# Reading a nanobody interface, change by change

The target was an integrating conjugative element protein of the PFL_4695 family, from Gammaproteobacteria: MLPVNTPELIPGKVTSRSLQLPSIGALFLIGDDPDSRQWLSQHAARLAQLHAVGLVVNVSTIAGLQSLRTLAPDILLSPASGSELARRLQLQHYPVLITESTLTQQPSL

The starting binder was a nanobody of 121 residues: QVQLVESGGGVVQPGRSLRLSCAASGFNSSEILMGWYRQAPGKQRELVARILIYHGRTNYADSVKGRFTISRDNSKNTMYLQMNSLKPEDTAVYYCAALDLGIIDLLYYHWGQGTQVTVSS

The two are predicted to dock like this:
Amino acid sequence: MLPVNTPELIPGKVTSRSLQLPSIGALFLIGDDPDSRQWLSQHAARLAQLHAVGLVVNVSTIAGLQSLRTLAPDILLSPASGSELARRLQLQHYPVLITESTLTQQPSL
Amino acid sequence: QVQLVESGGGVVQPGRSLRLSCAASGFNSSEILMGWYRQAPGKQRELVARILIYHGRTNYADSVKGRFTISRDNSKNTMYLQMNSLKPEDTAVYYCAALDLGIIDLLYYHWGQGTQVTVSS
């Protein structure tokens, strides 16, 4: 359902840290901003290799969502609120990859 | 309280078709990722196809692109896998799986019991 707003999250830097989220699949958070678009383009191949699902946590239009999908056509992108995840993980910024053991802005690096 | 009910498996000849279905209940969120995974004897479970139930977006393993189609019905908690041009390599137990993307306490896959698909002459 568009628009999707997550007031808890804005684009910004994320410091990598360890997680213990057993049985979580690989998830990443982005918005429709230029930093998210650049990050998605840079990491699309690795994200696809991980079978990661993207939550687009701030996006206002179908055109914006379709633009993101064009950047990474092999990755599932779902517009969804990130508010519950941001609260539980004490997260303030995206883009970020979340796995069972890691929260990082630099996948594969 | 999450339940996944699979059906549609069976024994077929190469080149024929099967349709698997999976009904999910017990989810109450804005988006559910559902999919089919398969496991042949002695191999690891592998992704076949996934669908975002409410948005309808899909993705497929390379080995099944063009032959398999994942879909949903209008009730949004049921998905199907149409498997065409089946090959002996498709023989496996097929598992329905679901992940609730809206509830952090349930952010893990739920799995069905599996249904056997056997493709042989």
């Amino acid at each position: 359902m568009l628009p999707v707003n997550t007031p808890e999250l804005i684009p910004g830097k994320v410091t990598s840290r360890s997680l213990q989220l057993p049985s979580i699949g690989a998830l990443f958070l982005i918005g429709d901003d230029p930093d998210s678009r650049q990050w998605l383009s840079q990491h699309a191949a690795r994200l696809a290799q991980l079978h990661a699902v993207g939550l687009v946590v701030n996006v206002s239009t179908i055109a914006g969502l379709q633009s993101l999908r064009t950047l990474a056509p092999d990755i599932l992108l779902s517009p969804a609120s990130g508010s519950e995840l941001a609260r539980r993980l004490q997260l303030q910024h995206y883009p970020v990859l979340i796995t069972e053991s890691t929260l990082t802005q630099q996948p594969s690096l | 309280q999450v339940q996944l009910v699979e059906s549609g498996g069976g024994v077929v000849q190469p080149g024929r078709s099967l349709r698997l279905s999976c009904a999910a209940s017990g989810f109450n969120s804005s988006e559910i990722l559902m999919g089919w995974y398969r496991q042949a004897p002695g191999k690891q479970r592998e992704l076949v196809a996934r669908i975002l139930i409410y948005h309808g977006r899909t993705n497929y393993a390379d080995s099944v692109k063009g032959r398999f189609t994942i879909s949903r019905d209008n009730s949004k908690n049921t998905m199907y896998l149409q498997m065409n041009s089946l090959k002996p390599e498709d023989t496996a137990v097929y598992y329905c799986a679901a992940l609730d993307l809206g509830i952090i306490d349930l952010l893990y896959y739920h799995w069905g019991q599996g249904t056997q698909v056997t493709v042989s002459s």

The site combined hydrophobic target residues, including I24, V53, L55 and L76, with charged ones such as R69, D74, E84 and R88. The nanobody met it with all three binding loops, CDR1 to CDR3, and some framework.

Every structure and outcome here was computed, and none was measured. Numbering runs sequentially along each chain, without an antibody scheme. Each variant was built from, and compared with, the best design so far, called the reference.

## 1. L to P at position 107

We begin in CDR3, where L107 rested against the target's I24. The proline variant probably bound far more strongly, according to the prediction, and became the reference.

P107 kept that contact, reached the target's L27 and formed a backbone hydrogen bond with its G25. Proline restricts the backbone, so it may have held the loop in a shape suited to this surface.

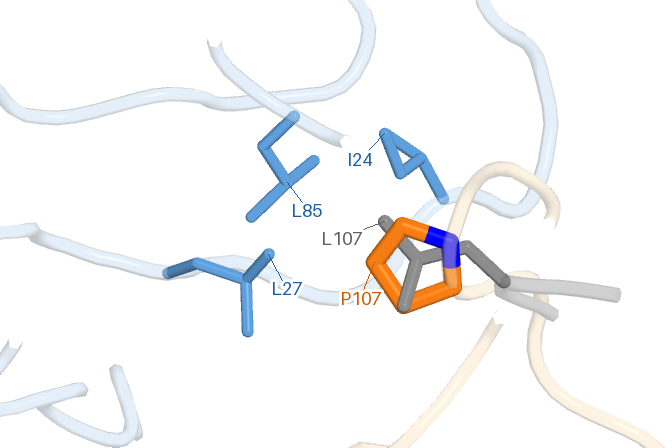
L to P at position 107, with the old side chain gray, the new one orange, and target residues I24, L27 and L85 blue. Only one of the repeated predictions is pictured each time, with dashes for its possible hydrogen bonds; a bond that most other predictions lack is treated as absent in the text.

## 2. H to D at position 55, I to S at position 103

In CDR2, H55 lay against the target's P79, while I103 in CDR3 only grazed its E84. Once both changes were introduced, the predicted interaction strengthened, and both were carried forward.

D55 formed a salt bridge with the target's R69, S103 stayed peripheral, and P107 lost its backbone hydrogen bond. The charge pair is a plausible explanation, although neither change was tested alone.

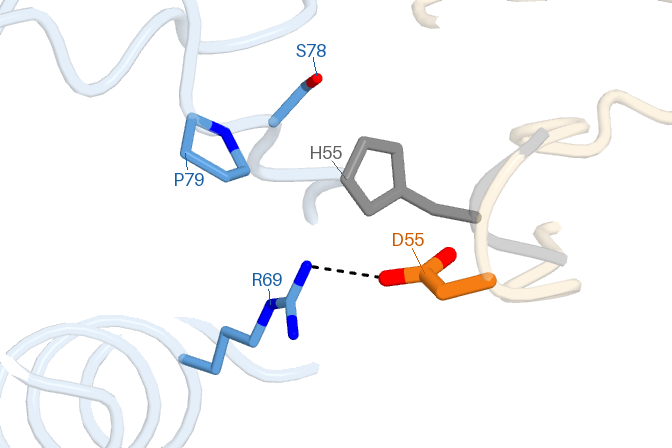
H to D at position 55, with target residues R69, S78 and P79.

## 3. Y to E at position 108

Y108 in CDR3 spread across the target's loop from L21 to I24. With glutamate there, the modelled binder appeared to hold just as tightly, and the reference stayed.

E108 touched only the target's S23, but the binder's Y109 picked up contact with target I24, perhaps compensating for the missing ring.

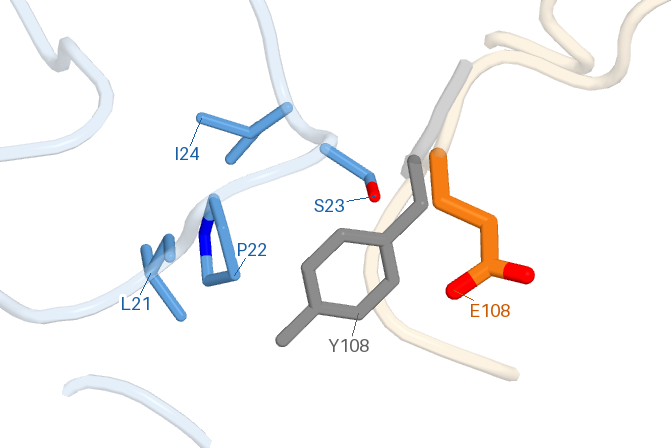
Y to E at position 108, beside target residues L21, P22, S23 and I24.

## 4. N to I at position 59

N59 in CDR2 sat against the target's L76. Predicted binding after the change to isoleucine was, tentatively, reduced, so asparagine remained.

I59 touched both D74 and L76 of the target. Placing a nonpolar group against an aspartate may have cost that charge some of its contact with water.

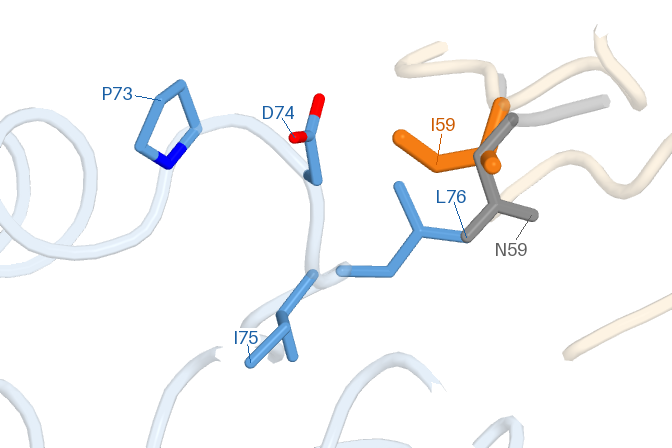
N to I at position 59, near target residues P73, D74, I75 and L76.

## 5. L to I at position 52, T to I at position 58

Within CDR2, L52 nestled against the target's L76 and S78, while T58 hardly reached L76. In predicted binding, the advantage went to the reference by a wide margin.

The variant could not be placed reliably on the target, leaving no new contacts to interpret. Isoleucine branches closer to the backbone than leucine and may have fitted poorly at 52, but either change could have been responsible.

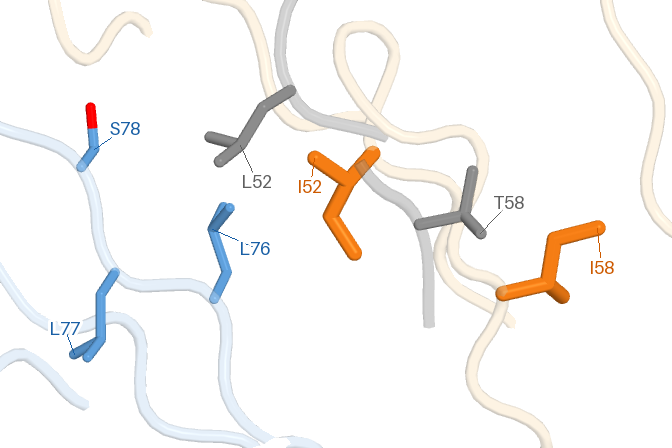
L to I at position 52 and T to I at position 58, with target residues L76, L77 and S78.

## 6. D to Y at position 105

D105 in CDR3 made a salt bridge with the target's R88. With tyrosine, computed binding held steady against the reference, which was retained.

Y105 merely brushed that arginine, and the binder's E31 gained contact with target M1. The bridge may have been worth little, as often happens when water competes for both charges.

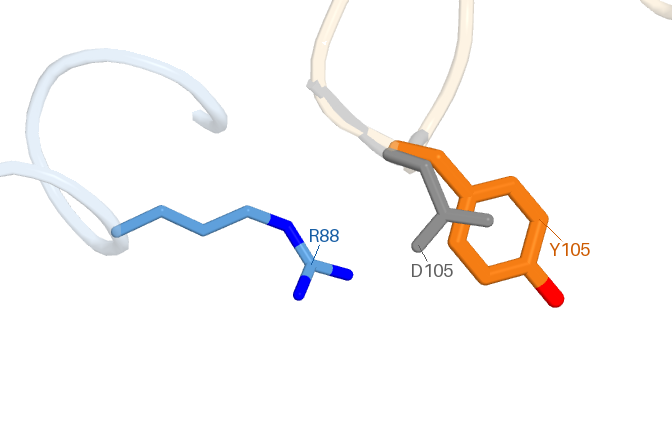
D to Y at position 105, beside target residue R88.

## 7. I to G at position 104

I104 in CDR3 used its backbone to hydrogen-bond with the target's R88. The glycine variant was predicted to bind much more strongly and took over as the reference.

The G104 backbone now bonded to both E84 and R88 of the target. Elsewhere, binder I32 met target L55, and binder Y109 met target I24. Glycine allows backbone angles that isoleucine resists, which probably let the loop settle against the target's helix.

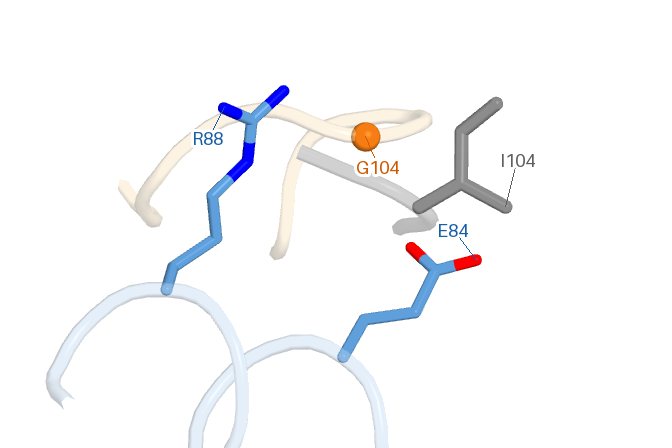
I to G at position 104, with target residues E84 and R88.

## 8. I to V at position 32

I32 in CDR1 now leaned on the target's L55. Once valine was introduced, the modelled interaction weakened, and the change was dropped.

V32 made no consistent contact with the target. Being one carbon smaller, it apparently fell short of the hydrophobic strand.

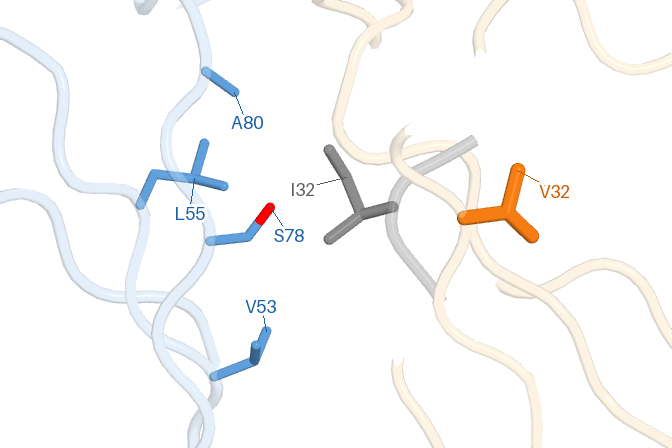
I to V at position 32, with target residues V53, L55, S78 and A80.

## 9. R to D at position 57, Y to M at position 109

R57 in CDR2 lay against the target's R69, despite their like charges. Y109 in CDR3 touched target S23 and I24, with a backbone hydrogen bond to the serine. With both changes, the binder appeared to bind just as tightly in the prediction, and the reference stood.

D57 touched target L76 and formed no salt bridge, while M109 kept only target I24. The changes may each have been neutral, or may have offset one another.

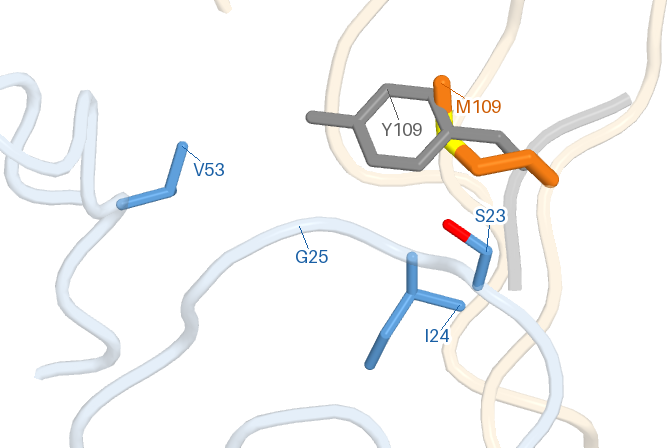
Y to M at position 109, with target residues S23, I24, G25 and V53.

## 10. R to D at position 57, T to F at position 58

Here R57, beside the target's R69, changed along with T58, which skimmed its L76. Computed binding was reduced, tentatively, and neither change was kept.

D57 again touched target L76, while F58 scarcely did. Binder G104 lost its hydrogen bond to target R88. Since D57 had also appeared in a tie, the bulky phenylalanine was a reasonable suspect, though it was never isolated.

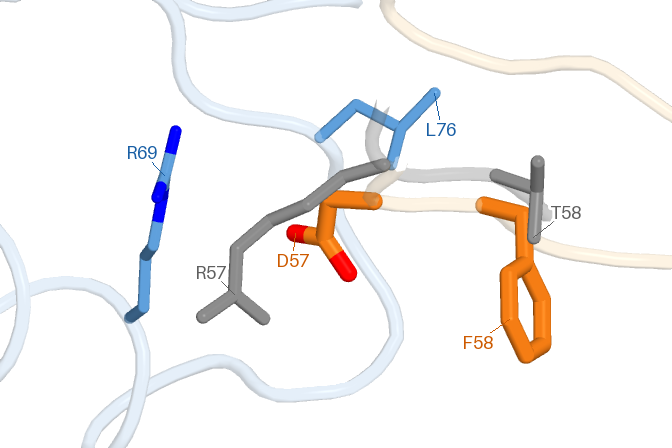
R to D at position 57 and T to F at position 58, near target residues R69 and L76.

## 11. R to E at position 57, P to A at position 107

In the reference, R57 contacted the target's R69, and P107 by now only grazed its P22. Set against this variant, the reference had a large advantage in predicted binding.

Yet E57 formed a salt bridge with target R69, and A107 a backbone hydrogen bond with target G25. Meanwhile, binder Y109 lost its bond to target S23. Removing proline may have loosened CDR3, although the glutamate could also have contributed.

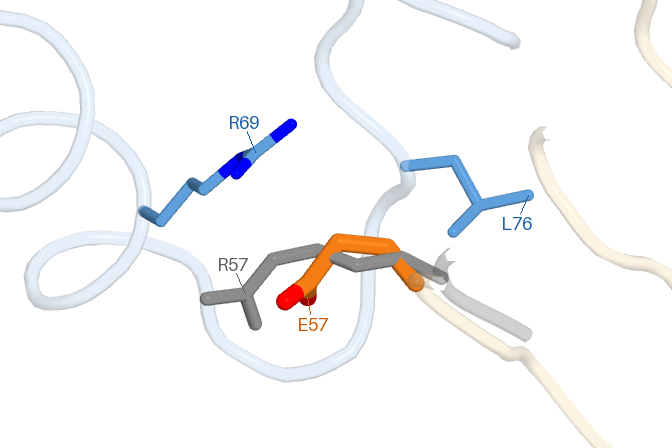
R to E at position 57, with target residues R69 and L76.

## 12. R to T at position 50, L to G at position 101

R50 in CDR2 hydrogen-bonded to the backbone of target H51 and lay against both it and target L76. L101 in CDR3 touched target L55. With the pair of changes, predicted binding deteriorated sharply, and the reference stayed.

No dependable bound arrangement emerged. Both changes shortened contacting side chains, probably removing support, but their effects could not be separated.

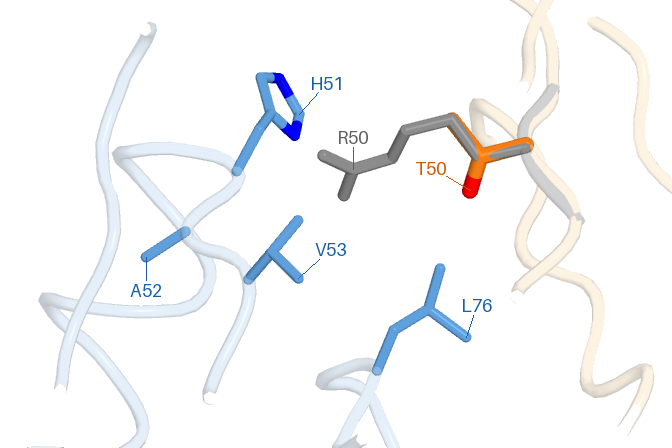
R to T at position 50, laid onto the earlier design's pose, with target residues H51, A52, V53 and L76.

## 13. N to R at position 59

We return to N59 and its contact with the target's L76. The arginine variant was expected to bind far less strongly and was set aside.

R59 kept that contact and hydrogen-bonded to the backbone of target D74. However, binder I32, L52 and Y54 lost their respective contacts with target L55, S78 and P79. Together with the isoleucine result, this suggested a position suited to a compact polar side chain.

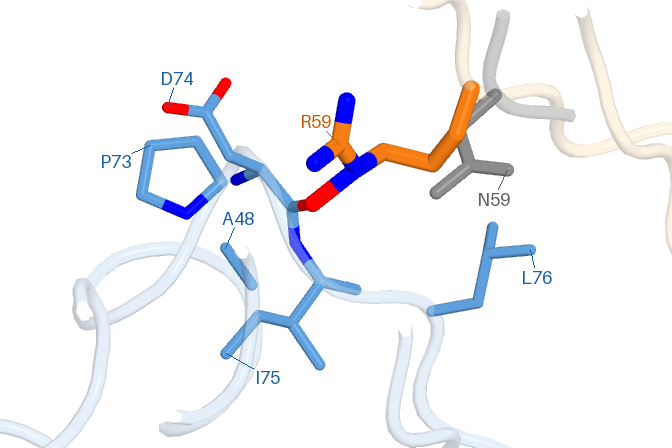
N to R at position 59, with target residues A48, P73, D74, I75 and L76.

## 14. Y to V at position 109

Y109 lay along the target's S23 and I24, bonding to the serine's backbone. Once valine was introduced, the predicted interaction persisted at about the same strength, and the reference was kept.

V109 retained only the contact with target I24. A modest hydrophobic contact seemed sufficient here.

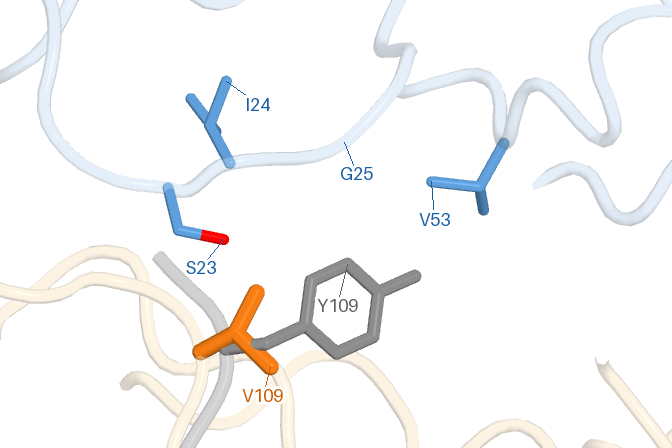
Y to V at position 109, near target residues S23, I24, G25 and V53.

## 15. P to I at position 107

P107 made only glancing contact with the target's P22. With isoleucine, the modelled binder appeared to hold far less tightly, so proline stayed.

I107 reached target L27, but binder I32 and Y54 lost their contacts, and G104 lost its bond to target R88. Proline's value probably lay in shaping the loop.

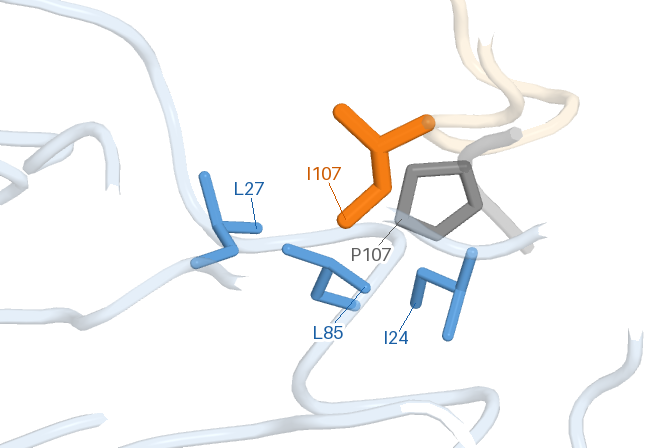
P to I at position 107, with target residues I24, L27 and L85.

## 16. R to E at position 57, D to Y at position 105

R57 rested on the target's R69, while D105 now only brushed its R88. Predicted binding after these changes was tentatively lower, and neither was adopted.

E57 touched target R69 without a salt bridge, Y105 stayed marginal, and binder I32 parted from target L55. The tyrosine's earlier tie cast suspicion on glutamate, but that comparison had used a different reference.

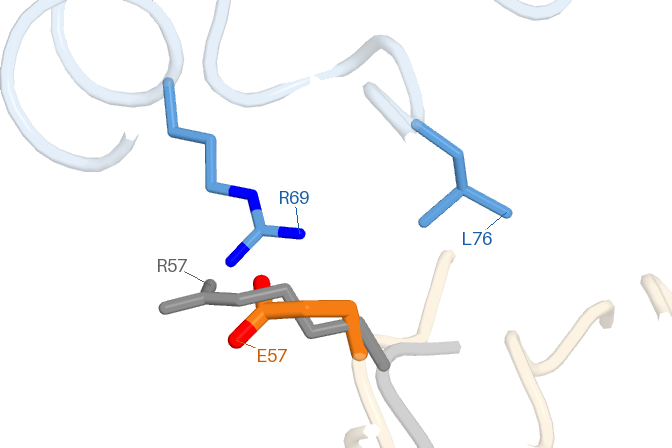
R to E at position 57, beside target residues R69 and L76.

## 17. P to M at position 107

Methionine replaced P107, which had lightly touched the target's P22. Computed binding deteriorated greatly against the reference, and the change was discarded.

M107 reached target L21, I24 and L85, while binder I32 and Y54 lost their contacts and Y109 its backbone bond. Extra hydrophobic contact apparently could not replace proline's constraint.

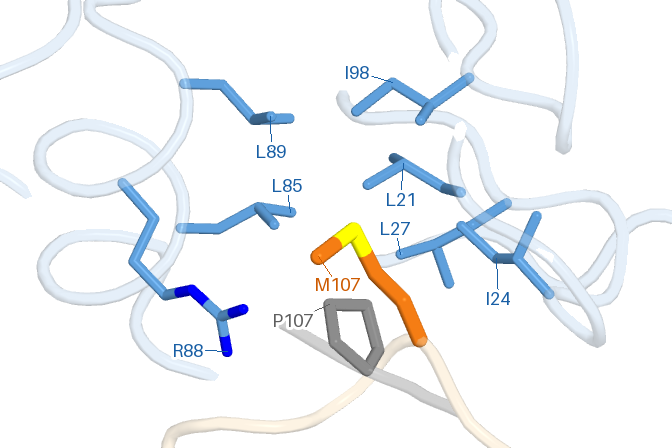
P to M at position 107, with target residues including L21, I24, L27 and L85.

## The design and its lessons

The best design overall was variant 7: QVQLVESGGGVVQPGRSLRLSCAASGFNSSEILMGWYRQAPGKQRELVARILIYDGRTNYADSVKGRFTISRDNSKNTMYLQMNSLKPEDTAVYYCAALDLGSGDLPYYHWGQGTQVTVSS

It carried D55, S103, G104 and P107, and was predicted to bind far better than the start, with a confidently modelled interface.

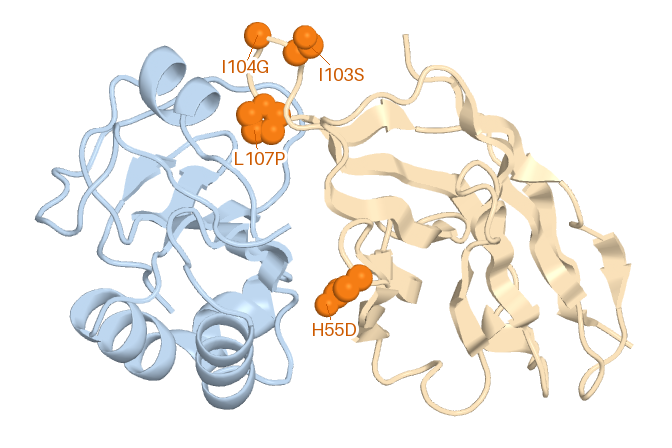
The whole final complex, with the target pale blue, the binder pale orange, and side chains that differ from the start as orange spheres.

What did this target want? In CDR3, the predictions favored proline at 107 and glycine at 104, probably for loop shape, with the glycine backbone meeting the target's E84 and R88. Hydrophobic binder residues I32, L33, L52 and L101 covered the target's V53, L55 and L76, and R50 held the backbone of target H51. The predictions also favored compact, polar asparagine at 59 and, as a pair with S103, aspartate at 55 facing target R69.

Binder positions 105, 108 and 109 tolerated the single changes tried. The predictions argued against replacing P107, shortening I32, putting isoleucine or arginine at 59, or making the paired changes that removed L52 or R50 and L101. No variant that reversed the charge at 57 came out ahead. Above all, they favored keeping the loops seated together, since an attractive new contact often came with losses elsewhere.